The target is a winged helix-turn-helix transcriptional regulator from Sphingomonadales.

Target sequence: MSRSFDDEGYLGKRLQDVLALATQQIAQVHAARGLVMPVEGTSTLHALAPGTRRSLTEIARQLGQSHQLIAQRLQRLVQQGLATKTADPNDGRRSEYQLTSLGVEQWEILDHFMDDVAIVNRRLFEEIGCDLVAALDAMAKALKHQDYRSRFAEQFAPERLPTT

Starting binder sequence: MTFLQLEQMSDDELRSFLKENFGGEEGERLFKAMKAIMNDDFDDEDVKLLDEVFKKKGIKAEA

A model of the two together, with the target as the first chain:
């Protein structure tokens, strides 16, 4: 039955499908607002907040992402003229990044857009009758408290392992 | 395989993985580039090298 196969992993698949749909739709609005970087690079740009200097490691730690990914995104921002890379005054082998004037303009557009997305999402959550952010936060807290392995063990007796 | 999964390996595991998948000489070169980036002691060529090689091998960025 196609419905029984469609139900396999349905939570994970459902989440992925909604994320893909939302990401695709937001990308169109993002571009229309004059943002010149792809959606995937927006968190890295935003982490550079105007008037600050940050290292690769600080950004990677803040965003919970790999050094390689953040390095790639920073390199692109520098290539686009949105950020500059300069030597760390305390350790000349390390680099710090900061926004250019163009980068600050893009950051302000992005920051405003994020506020607008929050407003739109709030209305969407009212329409569907569910605060999805609150639900996701609650689910994450519950899983950190008691993971799936424990929940399966509580609900079902494990099958006896063969002894021979 | 993602970039974050590779960075979470021990040095021995990462070096072995890279040498197995890319050859002893190139694997060691990639290992050194990855460690330089992770230590925030790298140049732009390190990033470019890893990006080009990992893309060809299907090693993906995390979302």
């Amino acid at each position: 039955m196609s419905r029984s196969f469609d139900d396999e992993g349905y939570l994970g698949k459902r989440l992925q499908d909604v994320l893909a749909l939302a990401t695709q739709q937001i990308a169109q609005v993002h571009a229309a607002r004059g943002l010149v970087m792809p959606v995937e690079g927006t968190s890295t740009l935003h982490a550079l907040a105007p008037g600050t200097r940050r290292s690769l490691t600080e950004i990677a730690r803040q965003l919970g992402q790999s050094h390689q990914l953040i390095a790639q995104r920073l390199q692109r921002l520098v290539q686009q003229g949105l950020a500059t890379k300069t030597a760390d005054p305390n350790d000349g082998r390390r680099s710090e990044y900061q926004l250019t004037s163009l980068g600050v303009e893009q950051w302000e557009i992005l920051d405003h857009f994020m506020d607008d997305v929050a407003i739109v999402n709030r209305r969407l959550f009212e329409e569907i009758g569910c605060d999805l952010v609150a639900a996701l936060d609650a689910m994450a807290k519950a899983l950190k408290h008691q993971d799936y392995r424990s929940r399966f063990a509580e609900q079902f007796a494990p099958e006896r392992l063969p002894t021979t | 395989m993602t970039f974050l999964q590779l960075e979470q390996m021990s040095d021995d595991e990462l070096r072995s993985f890279l040498k197995e998948n890319f050859g002893g000489e190139e694997g060691e070169r990639l290992f050194k580039a990855m460690k330089a980036i992770m230590n925030d002691d790298f140049d732009d060529e390190d990033v470019k090298l890893l990006d080009e090689v990992f893309k060809k091998k299907g090693i993906k960025a995390e979302a």

The structures and binding effects described here are all computed predictions; none was measured.

The first variant carried E62D, in the loop near the binder's C-terminus. Glu62 of the parent, meaning the best design so far, hydrogen-bonded to the side chain and backbone of target Ser66 and packed against Ser66 and Leu69. The edit was predicted to be tolerated, with binding about unchanged, and the parent was kept. Asp62 held both hydrogen bonds and also reached target Gln65, presumably because it keeps the acid group.

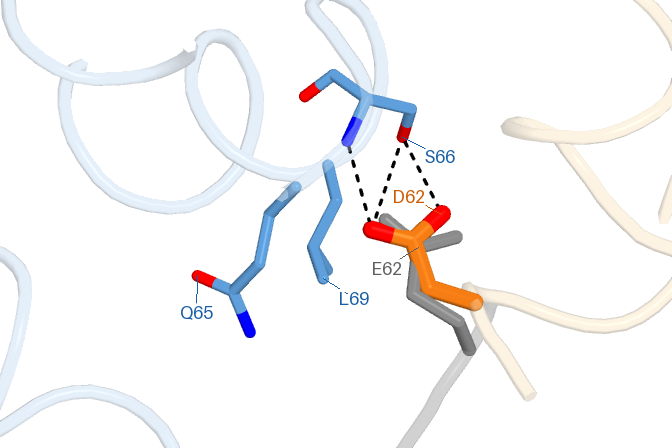
Close-up of E62D with target residues Gln65, Ser66 and Leu69 in blue, the old side chain in gray and the new one in orange. In every panel, a dashed line is a polar contact in that particular model; the text counts only contacts that most of the models share.

The next variant paired E7Q in helix 1 with V47M in helix 4. Glu7 hydrogen-bonded to target His67 and to the backbone of His67 and Gln68, while Val47 packed on Gln72 and Gln75. Together the edits were predicted to diminish binding severely, so the parent stayed. The model gave no reliable placement for either new residue. Loss of Glu7's negative charge may have contributed, but the pair cannot be separated.

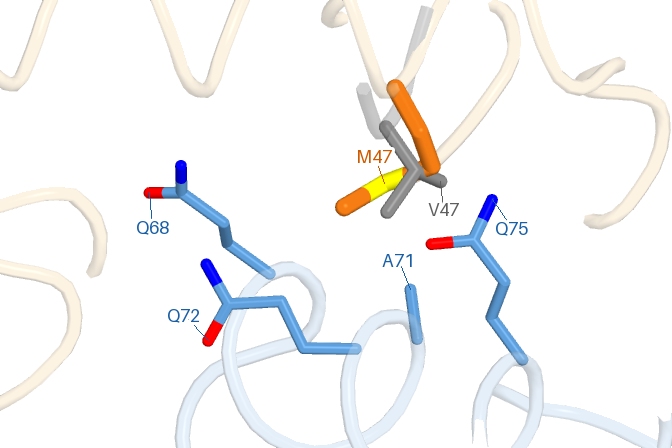
Close-up of V47M near target residues Gln68, Ala71, Gln72 and Gln75.

F3N changed a helix 1 phenylalanine that lay against target Gln68. This variant plainly underperformed the parent in silico and was not carried forward. Asn3 made a hydrogen bond to Gln68, but the backbone hydrogen bond from Val47 to Gln68 disappeared. The likely reason is that the small polar side chain could not replace the contact area of the aromatic ring.

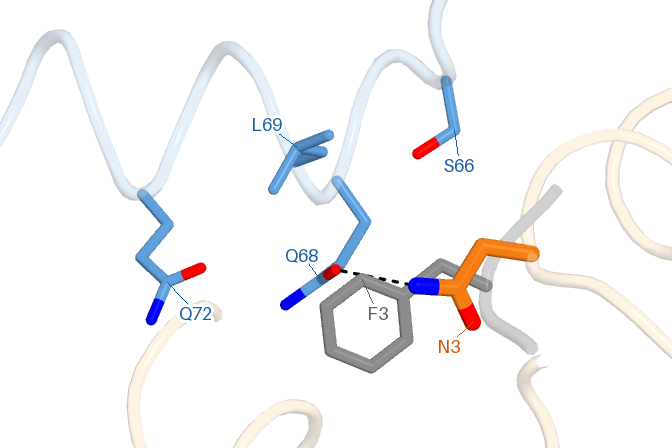
Close-up of F3N near target residues Ser66, Gln68, Leu69 and Gln72.

E62H returned to the C-terminal loop, where Glu62 bonded to Ser66 and packed on Ser66 and Leu69. It was computed to be unfavorable, by a plain margin, and the parent was retained. His62 kept no lasting contact with the target. New hydrogen bonds from binder Asp40 to target Thr57 did not make up the difference, which suggests that the acid group matters here.

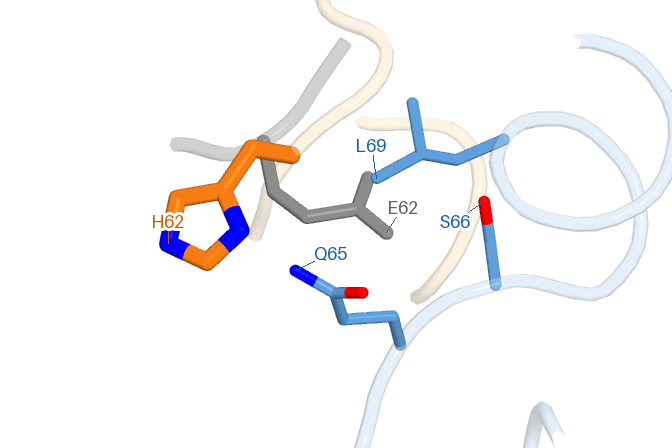
Close-up of E62H near target residues Gln65, Ser66 and Leu69.

The following variant joined E7Q to E62N, altering both acids that served the target's Ser66 to Gln68 stretch: Glu7 at His67 and Gln68, Glu62 at Ser66. The pair was predicted to be highly damaging, and the parent was unchanged. Neither new side chain could be placed with confidence. Both edits swap a charged acid for a neutral amide, a plausible cause, though their separate shares remain unknown.

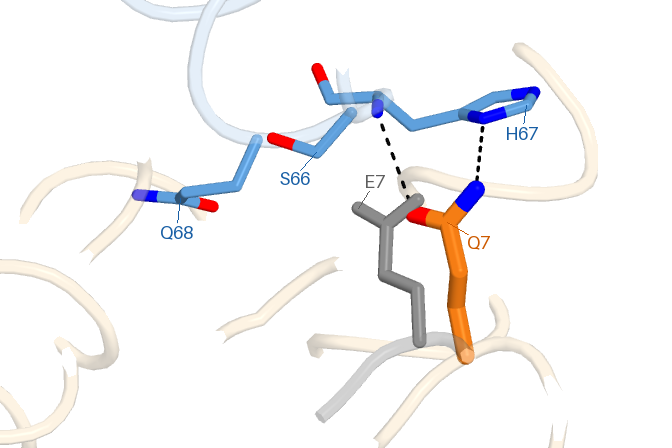
Close-up of E7Q near target residues Ser66, His67 and Gln68.

E7A was combined with F42K. Glu7 made the hydrogen bonds already described, and Phe42, in the loop before helix 4, packed on target Leu56 and Ala71. The variant was far inferior to the parent by the score and was dropped. Its interface was too uncertain to read. Alanine cannot make Glu7's side-chain hydrogen bonds, and lysine brings a charge to a greasy contact, but the result does not say which mattered more.

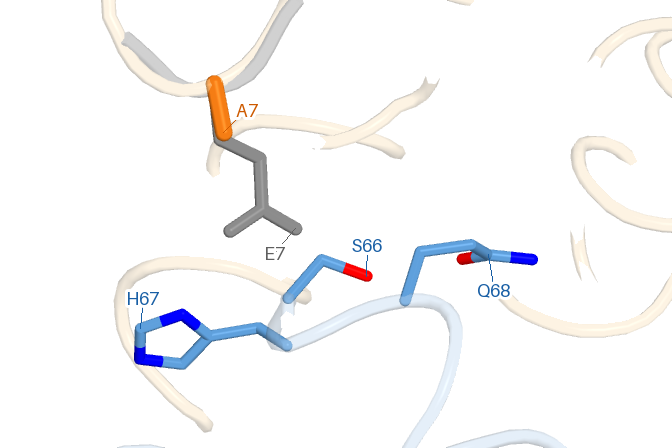
Close-up of E7A near target residues Ser66, His67 and Gln68, with the variant laid onto the earlier design's pose.

D44L lay at the start of helix 4, where Asp44 came only marginally near target Gln75. The edit was predicted to diminish binding plainly, leaving the parent in place. Leu44 did pack on Gln75, yet Val47 lost its own contact there, and Glu62 gave up its hydrogen bonds to Ser66 for a salt bridge with Arg73. A greasy side chain probably gains little beside a polar glutamine.

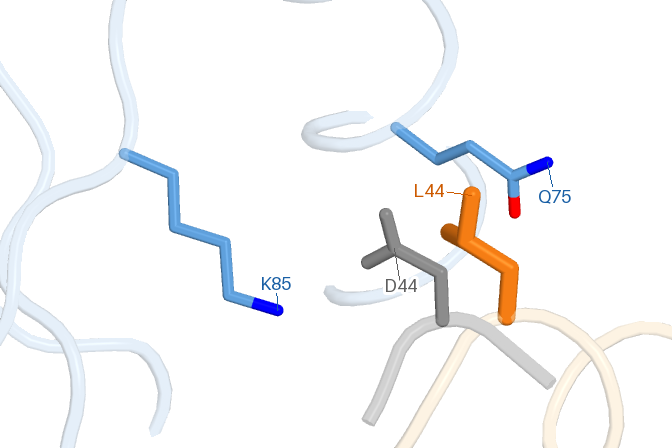
Close-up of D44L near target residues Gln75 and Lys85.

N39A shortened a residue at the end of helix 3 that was only loosely near target Arg94. Binding was predicted to stay about the same, and the parent was kept. Ala39 made no lasting contact, in keeping with a side chain that had contributed little.

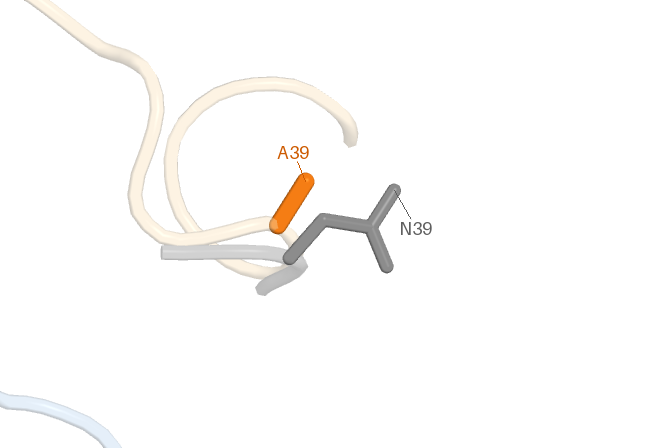
Close-up of N39A, with no target residue close enough to be drawn.

F3D placed an acid where Phe3 had packed on Gln68. The variant was inferior by the score, by a clear margin, and was set aside. Asp3 packed on and hydrogen-bonded to target Ser66, but Glu62 lost its hydrogen bonds to that same serine, as did the Val47 backbone its bond to Gln68. As with asparagine, the lost aromatic surface is the likely cost.

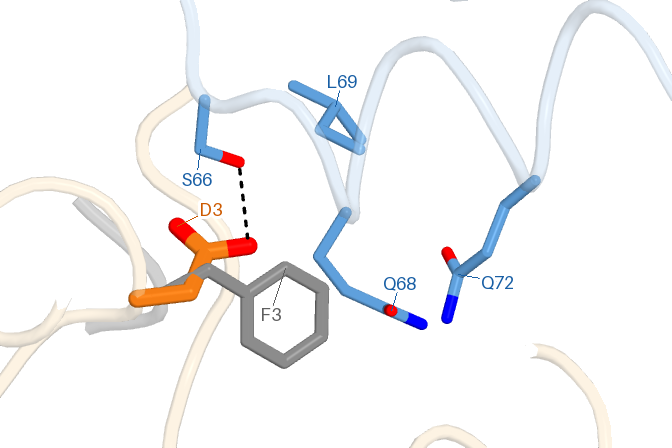
Close-up of F3D near target residues Ser66, Gln68, Leu69 and Gln72.

D41I altered the loop between helices 3 and 4, where Asp41 only grazed target Arg93. This edit was predicted to boost binding plainly, and the variant became the new parent. Ile41 packed on Arg93 and Arg94, and neighboring Asp40 gained hydrogen bonds to Thr57 and to the backbone of Leu56 and Thr57. The larger nonpolar side chain probably covers the carbon-rich parts of the arginines.

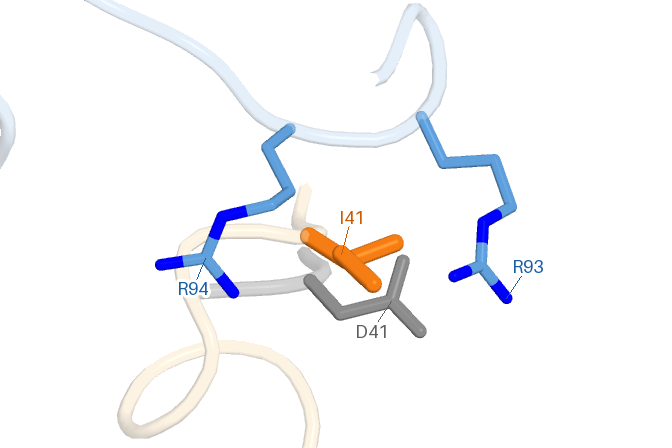
Close-up of D41I near target residues Arg93 and Arg94.

D40Y changed the residue next door. In the new parent, Asp40 formed a salt bridge with target Arg94, hydrogen-bonded to Thr57 and to the backbone of Leu56 and Thr57, and paired backbone to backbone with Ser95. The edit was computed to be strongly unfavorable and was rejected. The pose of Tyr40 was not dependable, but tyrosine has no negative charge to offer Arg94, which may explain much of the loss.

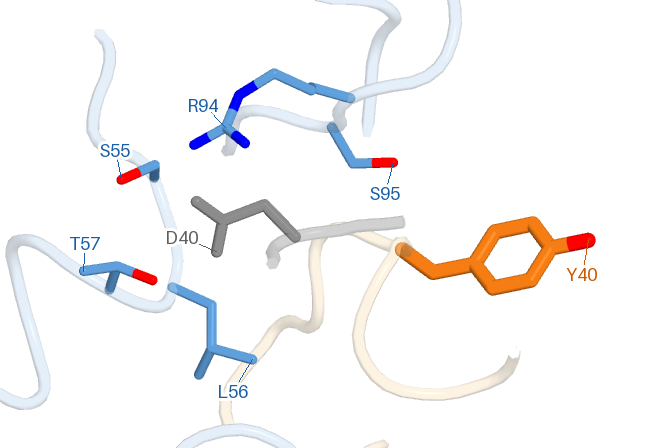
Close-up of D40Y near target residues Ser55, Leu56, Thr57, Arg94 and Ser95, with the variant laid onto the earlier design's pose.

L4F enlarged a helix 1 side chain that packed on target Ser66. It was predicted to be tolerated, neither helping nor hurting appreciably, so the parent did not change. Phe4 still packed on Ser66 and added Gln65. One nonpolar side chain had replaced another, which fits the flat result.

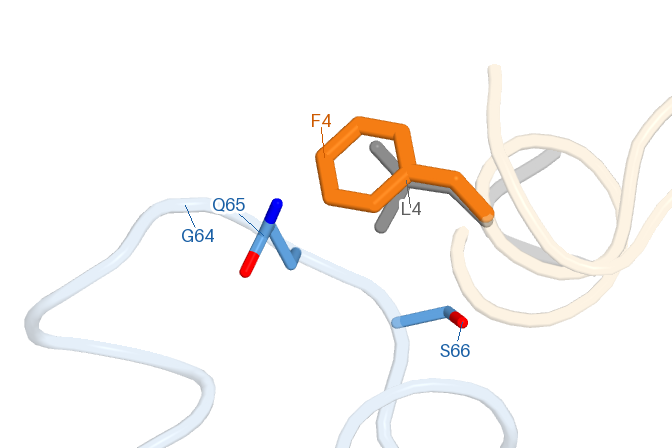
Close-up of L4F near target residues Gly64, Gln65 and Ser66.

D43S modified a loop residue just before helix 4 that sat at the fringe of target Gln75 and Lys85. The variant plainly outperformed the parent in silico and replaced it. Ser43 itself gained nothing, remaining only near Gln75. Elsewhere, Phe3 reached Leu69 and the Met38 backbone hydrogen-bonded to His67, but the contacts do not show why this edit should have caused those changes.

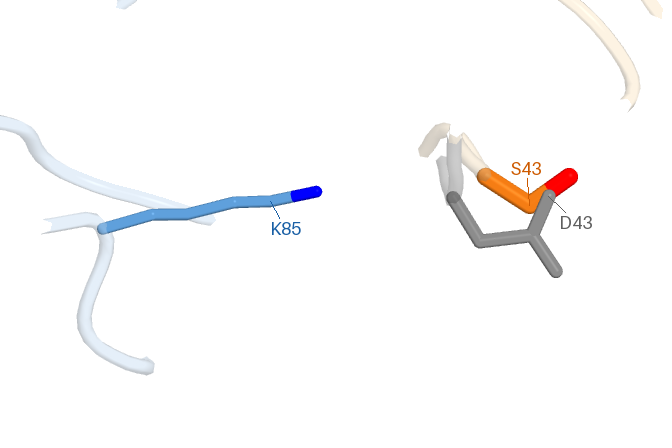
Close-up of D43S near target residue Lys85.

F42D exchanged an aromatic ring for an acid. Phe42 now packed on target Leu56, Ala71, Lys85 and Tyr97. The edit alone was predicted to be damaging, by a plain margin, and the parent remained. Asp42 formed a salt bridge with Lys85, but the new contacts of Phe3 with Leu69 and Met38 with His67 were lost. The charge pairing apparently did not repay the lost nonpolar packing.

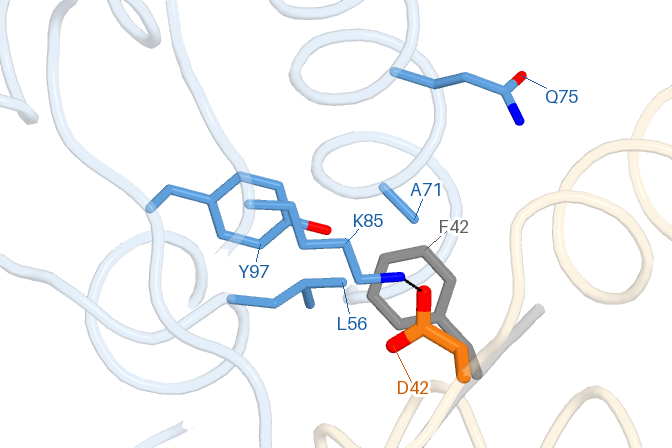
Close-up of F42D near target residues Leu56, Ala71, Gln75, Lys85 and Tyr97.

A61M lengthened a side chain beside Glu62 that was only marginally close to Ser66 and Leu69. By itself it was plainly inferior to the parent by the score and was not adopted. Met61 packed on Gln68 and Leu69, as its size would allow, while Phe3 lost Leu69 and the backbones of Met38 and Asp44 lost hydrogen bonds to His67 and Gln75. The local gain may have been offset by those losses.

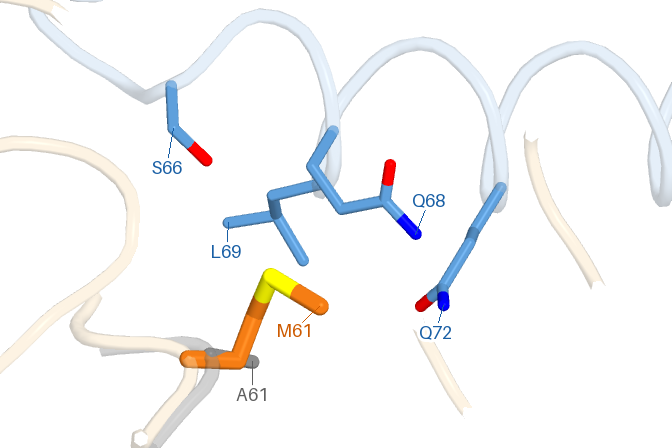
Close-up of A61M near target residues Ser66, Gln68, Leu69 and Gln72.

I41S was then combined with D44R. Ile41 packed on Arg93 and Arg94; Asp44 packed on Gln75 and hydrogen-bonded to it. The double variant was predicted to diminish binding severely, and the parent was retained. Ser41 merely skirted Arg93, and Arg44 kept packing on Gln75 without the hydrogen bonds. Lost nonpolar surface and reversed charge could both contribute, in unknown proportion.

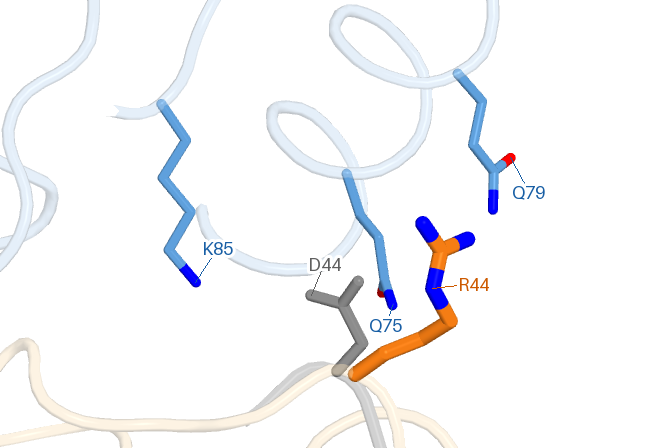
Close-up of D44R near target residues Gln75, Gln79 and Lys85.

The next variant brought F42D and A61M together, replacing Phe42's packing on Leu56, Ala71, Lys85 and Tyr97 and the slight contacts of Ala61. The pair was predicted to be plainly advantageous, and this variant became the parent. Asp42 kept the Lys85 salt bridge and now also hydrogen-bonded to Ser95 and Tyr97, while Met61 packed on Gln68 and Leu69. Since each edit alone had scored worse, the benefit belongs to the combination; the contacts do not fully explain it.

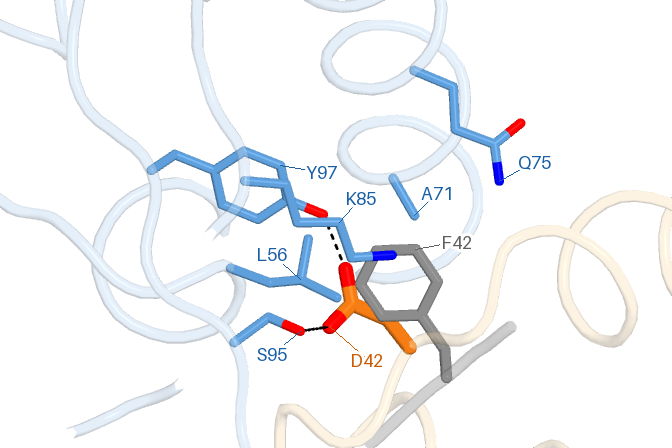
Close-up of F42D near target residues Leu56, Ala71, Gln75, Lys85, Ser95 and Tyr97.

D40I tested a nonpolar side chain at the position that held the Arg94 salt bridge and the Thr57 hydrogen bonds. It was far inferior by the score, and the parent stood. Ile40 had no trustworthy pose. Like tyrosine, isoleucine cannot supply the negative charge, the probable source of the loss.

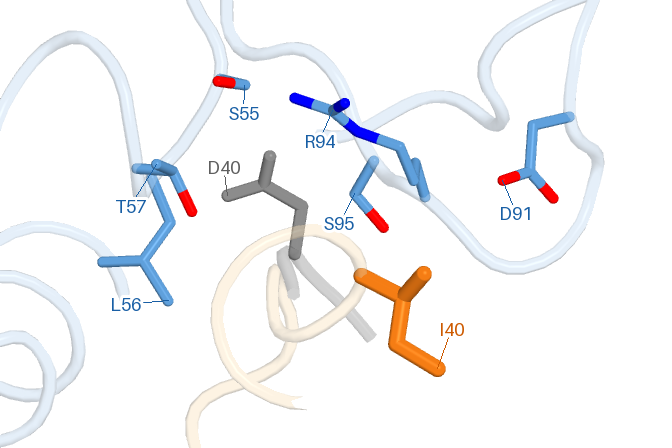
Close-up of D40I near target residues Ser55, Leu56, Thr57, Asp91, Arg94 and Ser95.

D44F replaced an aspartate that hydrogen-bonded to Gln75 and, in this parent, formed a salt bridge with Lys85. The edit was predicted to be severely damaging and was not kept. Phe44 could not be positioned reliably, but an uncharged ring cannot preserve the salt bridge, a likely part of the cost.

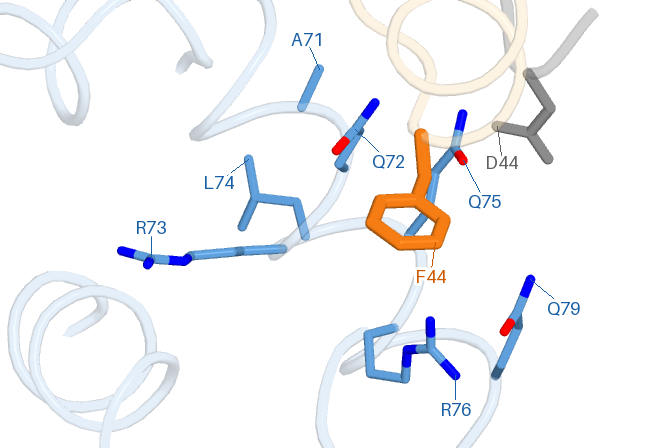
Close-up of D44F near target residues Ala71, Gln72, Arg73, Leu74, Gln75, Arg76 and Gln79, with the variant laid onto the earlier design's pose.

The best design overall was therefore the variant carrying D41I, F42D, D43S and A61M, predicted to bind far better than the starting design.

Final binder sequence: MTFLQLEQMSDDELRSFLKENFGGEEGERLFKAMKAIMNDIDSDEDVKLLDEVFKKKGIKMEA

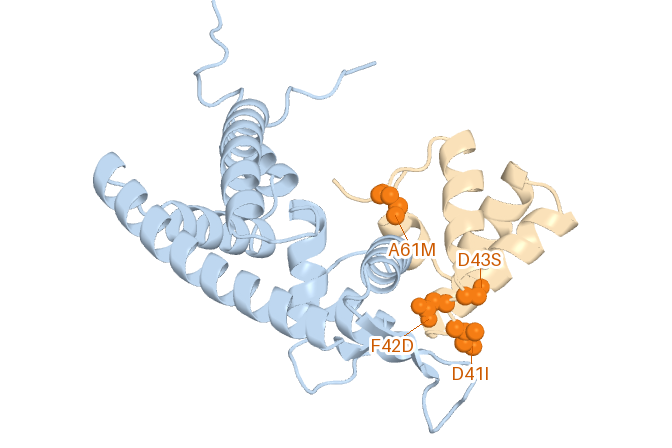
The whole final complex, with the target in pale blue, the binder in pale orange and the side chains that differ from the start as orange spheres.

For this target, the predictions favor a binder with well-placed acids facing the basic patch formed by target Lys85, Arg93 and Arg94. Position 40 needs aspartate most clearly: tyrosine and isoleucine, each tried alone, were both far worse. Position 44 also favors aspartate, beside Gln75 and Lys85; leucine and phenylalanine lost ground alone, and arginine did so in a pair. Next to these acids, position 41 favors a nonpolar isoleucine against the arginines, so not every residue near a positive charge should be acidic.

Around target Ser66 to Leu69, position 3 calls for an aromatic side chain, since both small polar replacements were worse, while position 4 accepts leucine or phenylalanine. Position 62 wants an acid of either length, and histidine should be avoided. Glutamate at position 7 is probably important, but it was only ever changed alongside another residue, so that lesson is provisional, as are any about Val47 or asparagine at position 62. Position 39 appears free to vary, and serine is favored at 43 for reasons the contacts leave open.

Positions 42 and 61 are best considered together. Aspartate and methionine were each unfavorable alone but favorable as a pair, so an edit that fails singly may still merit testing in combination.